Designing a minibinder for the peptidase C4 domain of barley mild mosaic virus

The binder covers a surface of the peptidase C4 domain of barley mild mosaic virus genome polyprotein 1 that comprises an exposed strand, a neighboring helix and loop, and a long aromatic-rich segment near the C-terminus. Nothing here is measured: every structure and outcome is a computed prediction.

Target sequence: ATLEGMTMKPMSAFTIDSAKMVGFIKTAKDTLNCILYGDWIIAPAHIQQGEGDITFIFQHTQFTTTTERLASYGIRQFKGLDLVVIRRPQQIRAVKKDMRASILDTPTEVQMLYLSTKGGKYQVSTSAVCFPHYNNRWGHVISTAEGMCGCIVFNPTTNHIVGIHVSYNDTRRRNEFQAFTSDVLTTINAPGHEIPFSPWVFDWKFCGYTTKPRNMQSAP

Starting binder, 92 residues: MKNLSEEELKKIADELYELVKEKLSSEGLTFSDFYDFLDSLDVSGFTLSDLEFIEKPSKDGKLEYDLKITFENEDGVEINLAGPVSVPIISN

Structure prediction before any mutation:
Amino acid sequence: ATLEGMTMKPMSAFTIDSAKMVGFIKTAKDTLNCILYGDWIIAPAHIQQGEGDITFIFQHTQFTTTTERLASYGIRQFKGLDLVVIRRPQQIRAVKKDMRASILDTPTEVQMLYLSTKGGKYQVSTSAVCFPHYNNRWGHVISTAEGMCGCIVFNPTTNHIVGIHVSYNDTRRRNEFQAFTSDVLTTINAPGHEIPFSPWVFDWKFCGYTTKPRNMQSAP
Amino acid sequence: MKNLSEEELKKIADELYELVKEKLSSEGLTFSDFYDFLDSLDVSGFTLSDLEFIEKPSKDGKLEYDLKITFENEDGVEINLAGPVSVPIISN
Repeated sequence: ATLEGMTMKPMSAFTIDSAKMVGFIKTAKDTLNCILYGDWIIAPAHIQQGEGDITFIFQHTQFTTTTERLASYGIRQFKGLDLVVIRRPQQIRAVKKDMRASILDTPTEVQMLYLSTKGGKYQVSTSAVCFPHYNNRWGHVISTAEGMCGCIVFNPTTNHIVGIHVSYNDTRRRNEFQAFTSDVLTTINAPGHEIPFSPWVFDWKFCGYTTKPRNMQSAP
Repeated sequence: MKNLSEEELKKIADELYELVKEKLSSEGLTFSDFYDFLDSLDVSGFTLSDLEFIEKPSKDGKLEYDLKITFENEDGVEINLAGPVSVPIISN
């Protein structure tokens, strides 16, 4: 099965203005979604497998590092789960938790909230009822596309995040998301910054500036 | 909305640059303080639209980054400030 997902019916989603908790992870291979949750970033586990640069992109903030250095930020893995929790680097701005995470324990309606790789728009999917699969994964019939791996899956009644989209299950013929366990919740609800720091001092050398006029040009 | 002249745009860019340079030169600046400062800037309608850090190999106990700061007005005109920064590595 692919790590992305599969369109099962025509895509149906609507655009919203912003969702500050949602961002992109760009790797050498893919552009995926991720969740900024307090002092943590929730992401699909396979982001650790590539080589080269990894860029985290959130509203108004981008941070590029390498796969090798990613581990130094504090990555937590969870046995059997297709997700990791990364301590938020200080270069990535903290955001308000507009949605809380919770445990999913019974079939319920879910929706997905994501950044589209086409145009970078925040989108909310249609809803569908999800049903349990193995390893705390849950299946549903909401269509997915490239780049949606890592996006928020949420319960629209409670407005709680219940997991992240991870893959398509060929055997069950359903898209799957990884639901949170209590261990994951304990981690992401804890403070991520354990060490008090001296204030950082920038040593910036000026390189210059550029300007870009409005691109709505038309020949007079 | 009228287009800004090249001279007006340069004046605004110079002002933004000097404000950021002065702030980055202050002692005891944290990332949070820097973000709060950037969020507070509004020079002739130009406000923060993007902030990018690109991590470079560390050197001499310091983290090295390429920093790019983008300001934008309501007409989509951009001013980009860029330069290298280094920040001490904090460890215990």

The binder's first strand pairs with target H60 to T64, and its second helix faces target Q90, Q91 and R93. Its first helix and third strand meet the target's W200 to R214. Substitutions are always in the binder, and each variant is built on and compared with the reference, the best design so far.

Together, L51I, Y65R and N80H, one in each strand, have no predicted effect on binding. Isoleucine adds packing against target T61, but arginine gives up target F63 and Q91 and sits near the like charge of R69, while histidine loses a side-chain hydrogen bond to target T210. The pose shifts, and gains may offset losses.

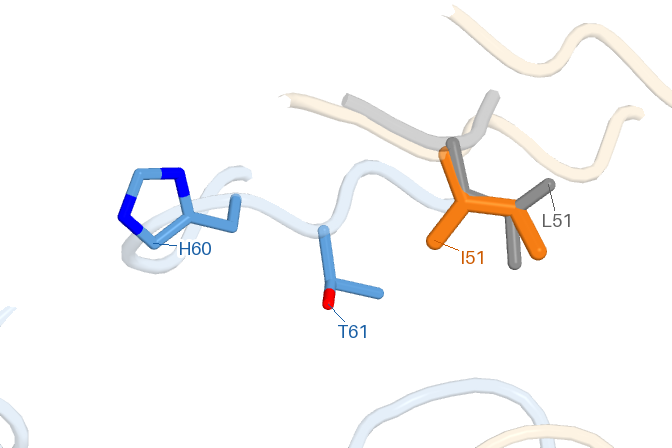
L51I beside target H60 and T61, with the old side chain gray, the new one orange and target residues blue. Each close-up shows one of several predicted models, with close polar atoms joined by dashes; the text counts only contacts that most of the models share.

Predicted affinity after Y35H, V87K and P88S stands above that of the reference. In the second helix, histidine keeps tyrosine's hydrogen bond to the target Q91 backbone and also reaches T61, while binder D36 gains a salt bridge to target R93. In the third strand, lysine adds contact with target F197, and serine pairs backbones with target S198. Any could contribute, and all three carry forward.

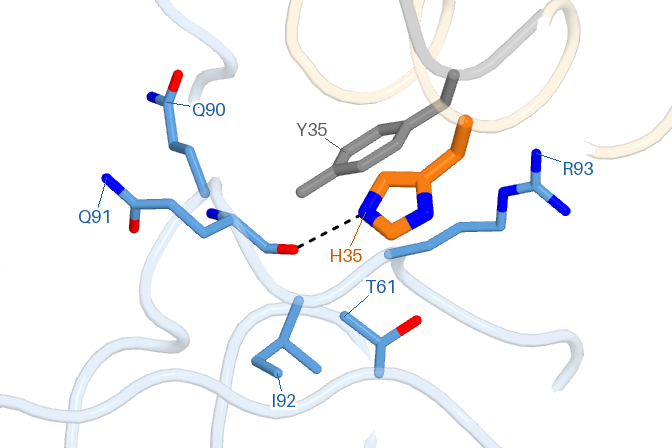
Y35H among target T61, Q91 and R93.

Checked in silico, L29F, L51I and E52N look like a wash. The loop phenylalanine exchanges target F197 for W200. Both first-strand substitutions preserve their contacts with target H60 to Q62, perhaps because strand pairing depends mostly on backbone atoms.

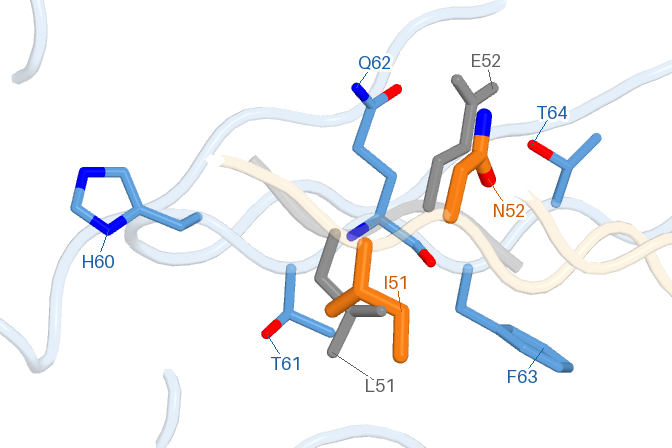
L51I and E52N along target H60 to T64.

The modelled affinity conferred by D50K, K62F and A82Y roughly equals that of the reference. Lysine trades a hydrogen bond to target Q62 for packing, and the second-strand phenylalanine finds no lasting partner. Tyrosine settles against target G208 and Y209, without net benefit for the variant.

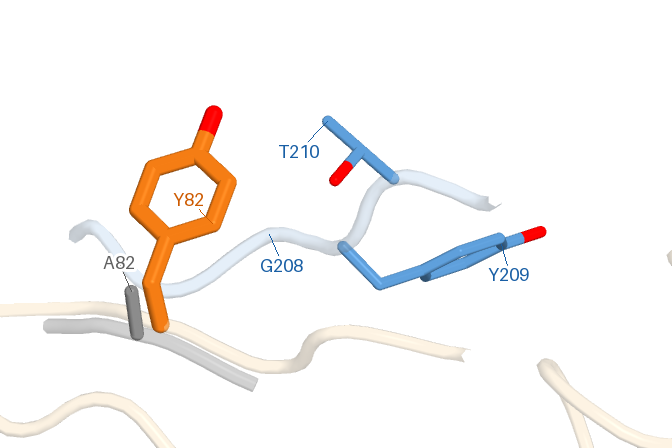
A82Y beside target G208, Y209 and T210.

K21F, S26V and I90S are predicted to be unfavorable against this target. Phenylalanine in the first helix adds target W204 to its F202 contact. In the terminal loop, serine bonds to the target S198 backbone but gives up F197, which binder L29 also stops covering. Exposing that ring may be the cost.

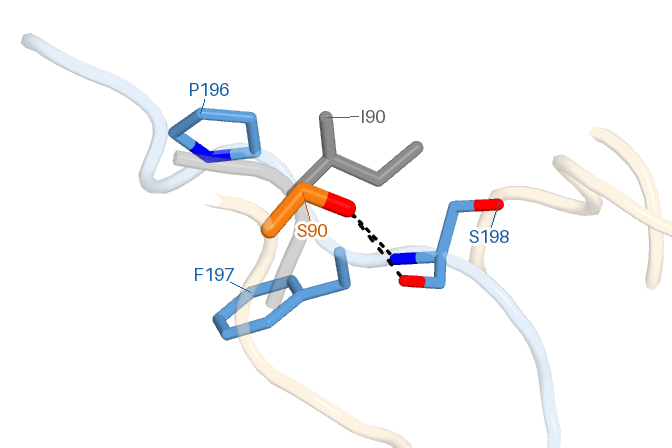
I90S near target P196, F197 and S198.

After E55M, N80E and G83F, computed affinity stands far below the reference, and no reliable pose emerges. Binder E55 normally forms a salt bridge with target R69 and hydrogen bonds with T65 and Y73, which methionine's side chain cannot reproduce. A ring replacing glycine might also crowd target C207, but both explanations are conjecture.

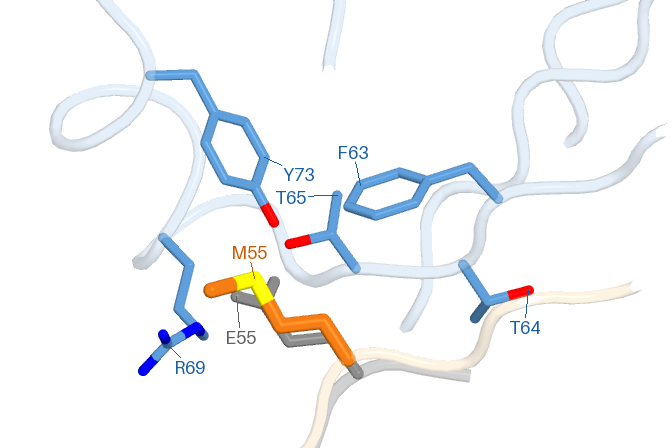
E55M with target F63, T65, R69 and Y73.

In silico, the loop substitutions N3K, G28N and L29I look like a downgrade. Lysine reaches target S218 and A219, asparagine only grazes the target, and isoleucine retains leucine's contacts with target F197. These contacts do not explain the decline.

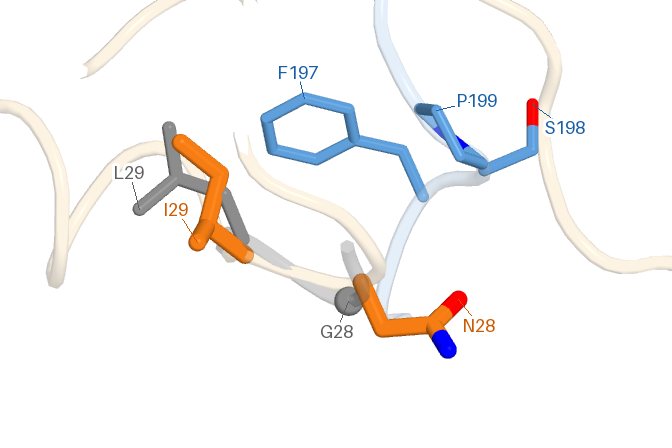
L29I and G28N near target F197, S198 and P199.

The predicted affinity conferred by A13V, H35Y and I54Y trails the reference by a wide margin. Valine in the first helix meets target C207 and G208 instead of Y209, while binder position 54 stays against target T64. Restoring tyrosine at 35 removes packing with target T61 and a backbone hydrogen bond to R93, a plausible part of the loss.

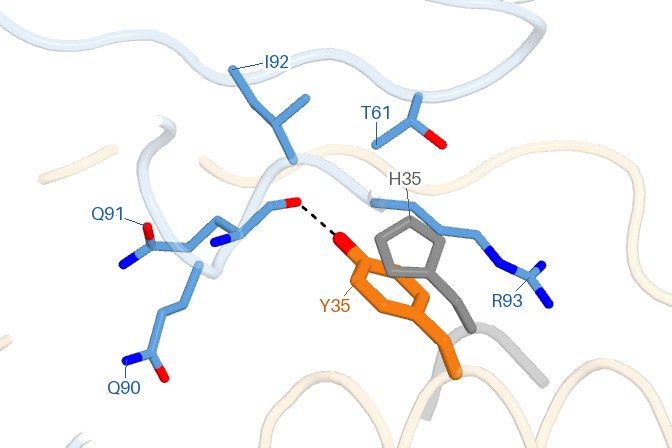
H35Y among target T61, Q91 and R93.

For H35Y, E55D and I90S, the prediction is strongly unfavorable. Aspartate retains glutamate's contacts despite being shorter. Tyrosine again loses target T61, serine leaves target P196 and F197, and the bridge from binder D36 to target R93 disappears. H35Y and I90S are now repeat suspects, though neither is isolated.

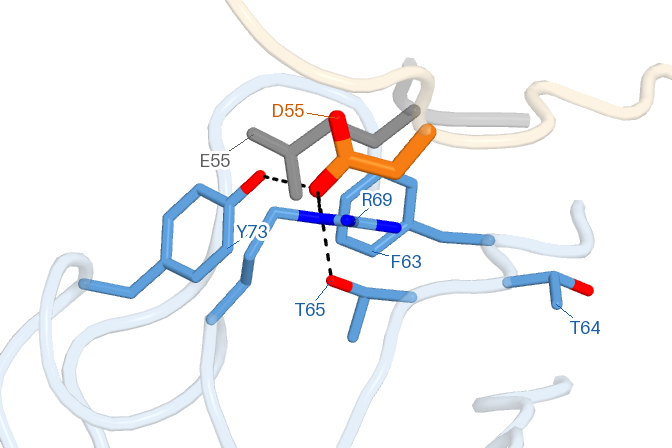
E55D with target F63, T65, R69 and Y73.

Expected affinity after D50S, K87V and S88P stands above the reference. Serine at 50 gives up a hydrogen bond to target Q62. The other two restore starting residues: valine keeps target F197 and W200 without placing a charge beside them, and proline replaces backbone bonding to target S198 with packing against S198 and V201. The contacts reveal no clear cause. This variant becomes the reference.

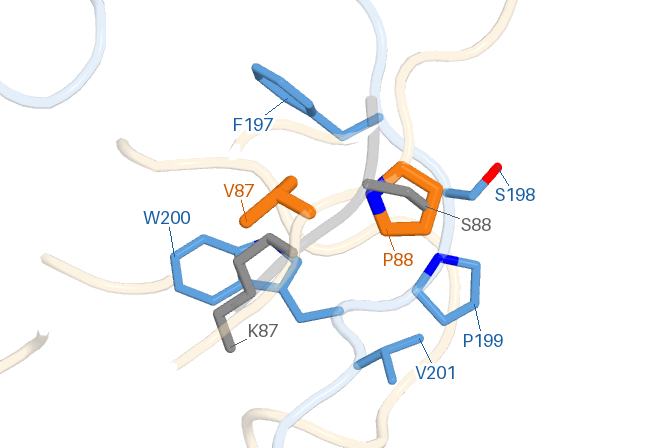
S88P and K87V along target F197 to V201.

Tested computationally, L51I, E52N and A82S come out about even. Isoleucine adds target T61, asparagine hydrogen-bonds to target Q62 and T64, and serine pairs backbones with target G208. However, the binder shifts and its E55 loses the bond to target Y73. New hydrogen bonds need not bring a net gain.

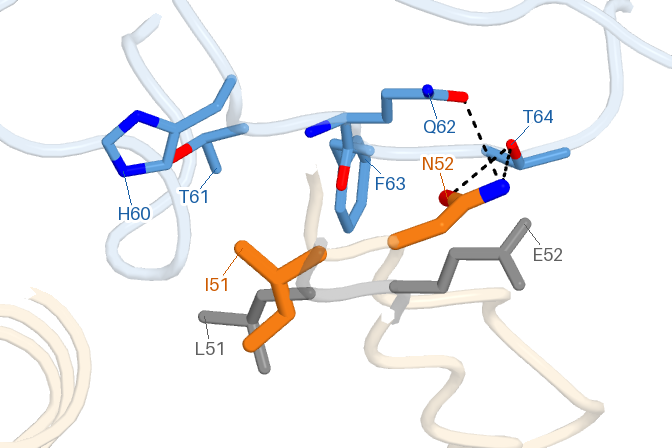
L51I and E52N beside target T61, Q62 and T64.

The computed affinity conferred by S50K, E52N and I54T about matches the reference. Lysine and asparagine rest against target Q62, and threonine takes over isoleucine's contact with target T64. This face of the first strand seems to tolerate varied chemistry.

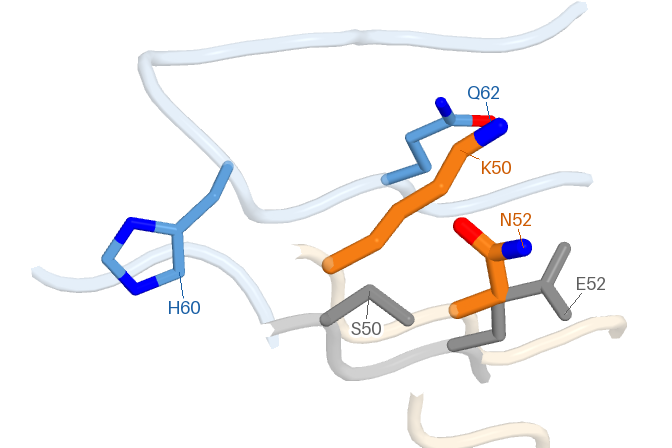
E52N and S50K near target H60 and Q62.

V85I, V87K and P88S have no appreciable predicted effect. In a shifted pose, isoleucine keeps target F202 and W204, lysine lies against target W200 and F202, and serine pairs backbones with target V201. Lysine's long hydrocarbon stem may stand in for a nonpolar residue. Since the lysine and serine return without evident cost, D50S may have mattered in the earlier gain, although V85I clouds the comparison.

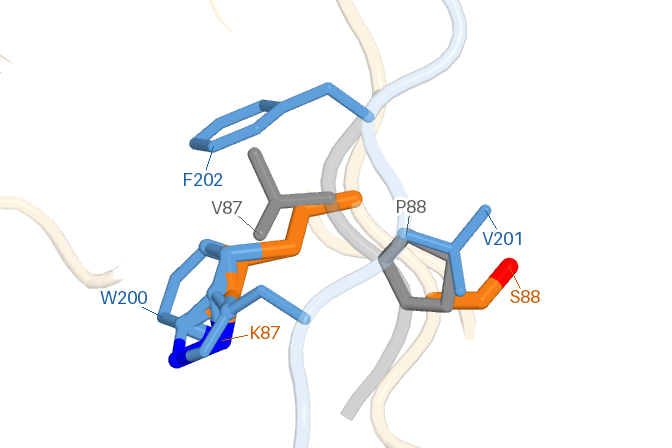
P88S and V87K near target W200, V201 and F202, with the old binder laid onto the new pose.

Modelled affinity after Y65F, A82S and V87L stands above the reference. Phenylalanine lacks the hydroxyl that bonds to target Q91 and also leaves F63, while serine only brushes the target. Leucine keeps target W200 but releases F197. Elsewhere, binder Y17, V20 and L48 gain packing with target F206, W204 and H60, respectively, so the benefit may lie in a better overall fit. All three substitutions are kept.

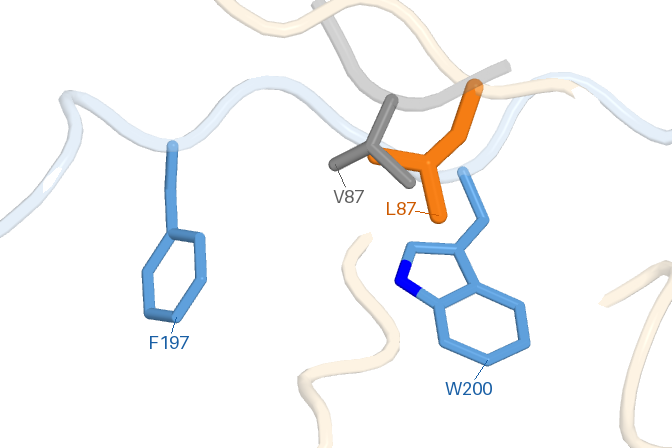
V87L beside target F197 and W200.

Checked in silico, L29I, H35Q and L48S look like a step down. The pose moves, and isoleucine adds a backbone bond to target W200. Glutamine holds target Q91 and R93 but misses T61, and serine loses leucine's contact with target H60. Reduced packing along that target strand is a possible cause.

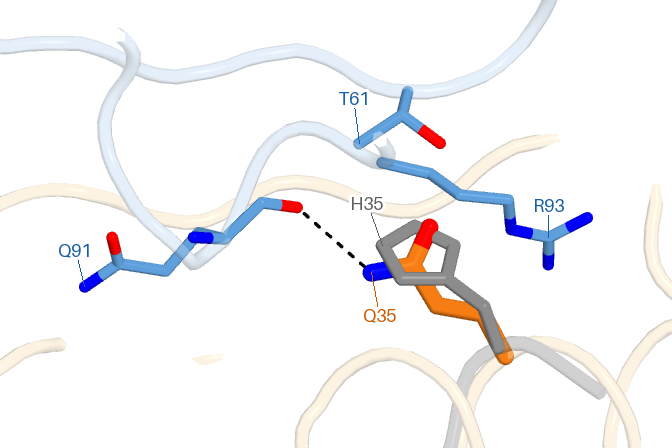
H35Q among target T61, Q91 and R93.

The expected affinity conferred by S25I, D75Y and S82I is about equal to the reference. The isoleucines engage target F202 and F206, respectively, while tyrosine finds no stable partner. Binder Y17 and V20 meanwhile lose target F206 and W204, suggesting that packing is merely redistributed.

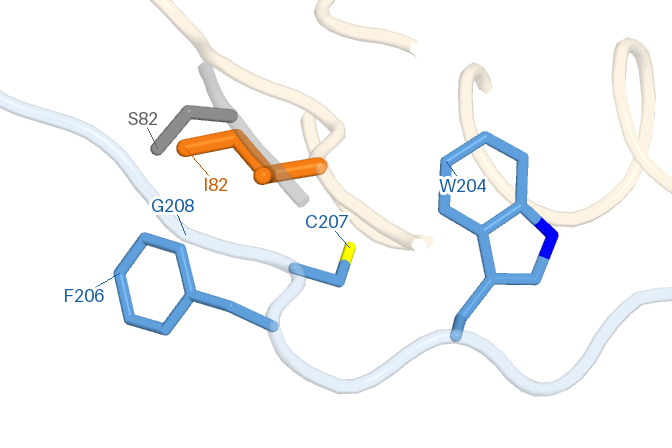
S82I near target W204, F206 and C207.

F31N, L81V and S91L are unfavorable in the prediction. In the second helix, phenylalanine spans target Q90, Q91 and W200; the smaller, polar asparagine bonds to the Q90 backbone and meets F197 but loses W200. Valine moves from target F206 to W204, and leucine skims target I195. The binder also shifts, breaking the bridge from its E55 to target R69. Losing the ring or the bridge could account for the decline.

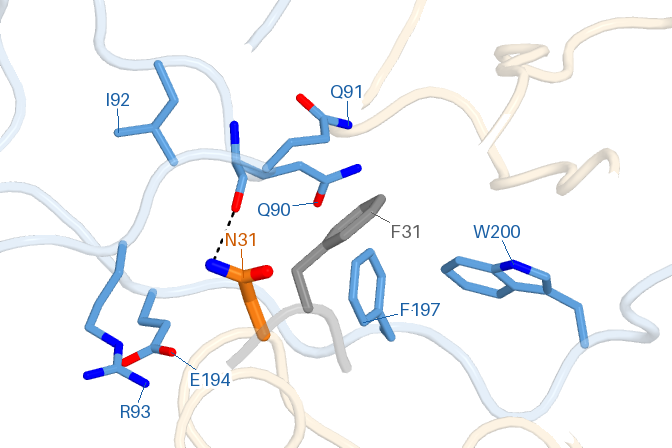
F31N among target Q90, Q91, F197 and W200.

Predicted affinity after N3W, S32A and S91V stands level with the reference. Tryptophan gives a previously unengaged loop position contacts with target R214, S218 and A219, while the other two positions remain peripheral. Lost first-helix packing against target F206 and Y209 may cancel any gain.

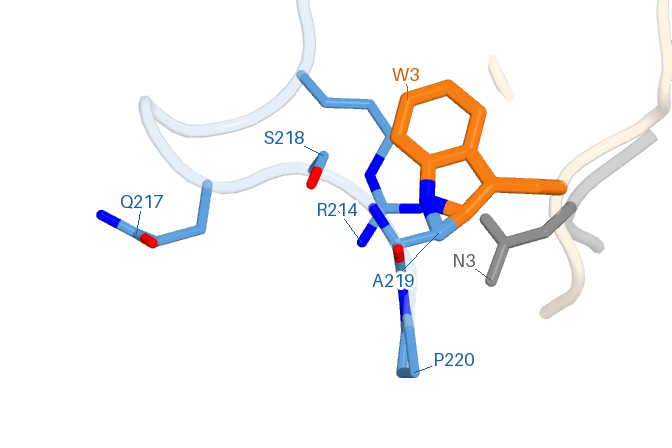
N3W near target R214, S218 and A219, with the old binder laid onto the new pose.

The best design overall is the variant that introduces Y65F, A82S and V87L and inherits Y35H and D50S. It is predicted to bind far better than the start, with a confidently modelled interface.

Final sequence: MKNLSEEELKKIADELYELVKEKLSSEGLTFSDFHDFLDSLDVSGFTLSSLEFIEKPSKDGKLEFDLKITFENEDGVEINLSGPVSLPIISN

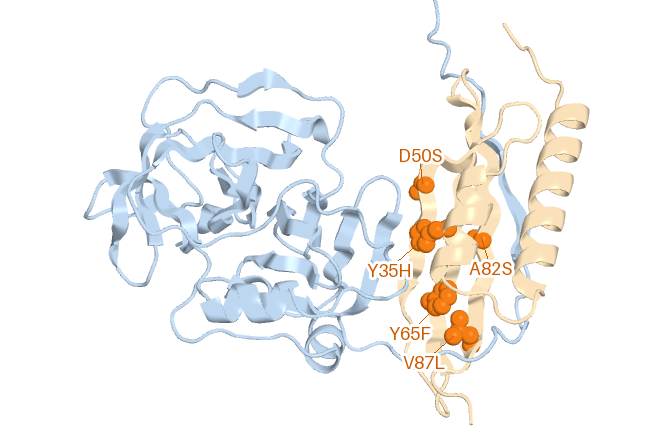
The final complex, with the target pale blue, the binder pale orange and side chains that differ from the start as orange spheres.

The predictions favor a binder whose residues 51 to 55 pair with the target's H60 to T64 strand, with glutamate at 55 reaching target T65, R69 and Y73. In the second helix they favor phenylalanine at 31, histidine at 35 between target T61 and R93, and acidic residues at 36 and 39 to meet that arginine. The target's aromatic segment calls for largely nonpolar cover from binder positions 17, 20, 24, 29, 81 and 87, although 87 tolerates lysine. Binder positions 50, 52 and 82 accept several side chains.

Because substitutions come in groups, the warnings are inferences. The predictions favor avoiding tyrosine or glutamine at binder position 35, replacements for glutamate at 55, and small polar residues in place of the hydrophobic side chains at 31, 48 and 90.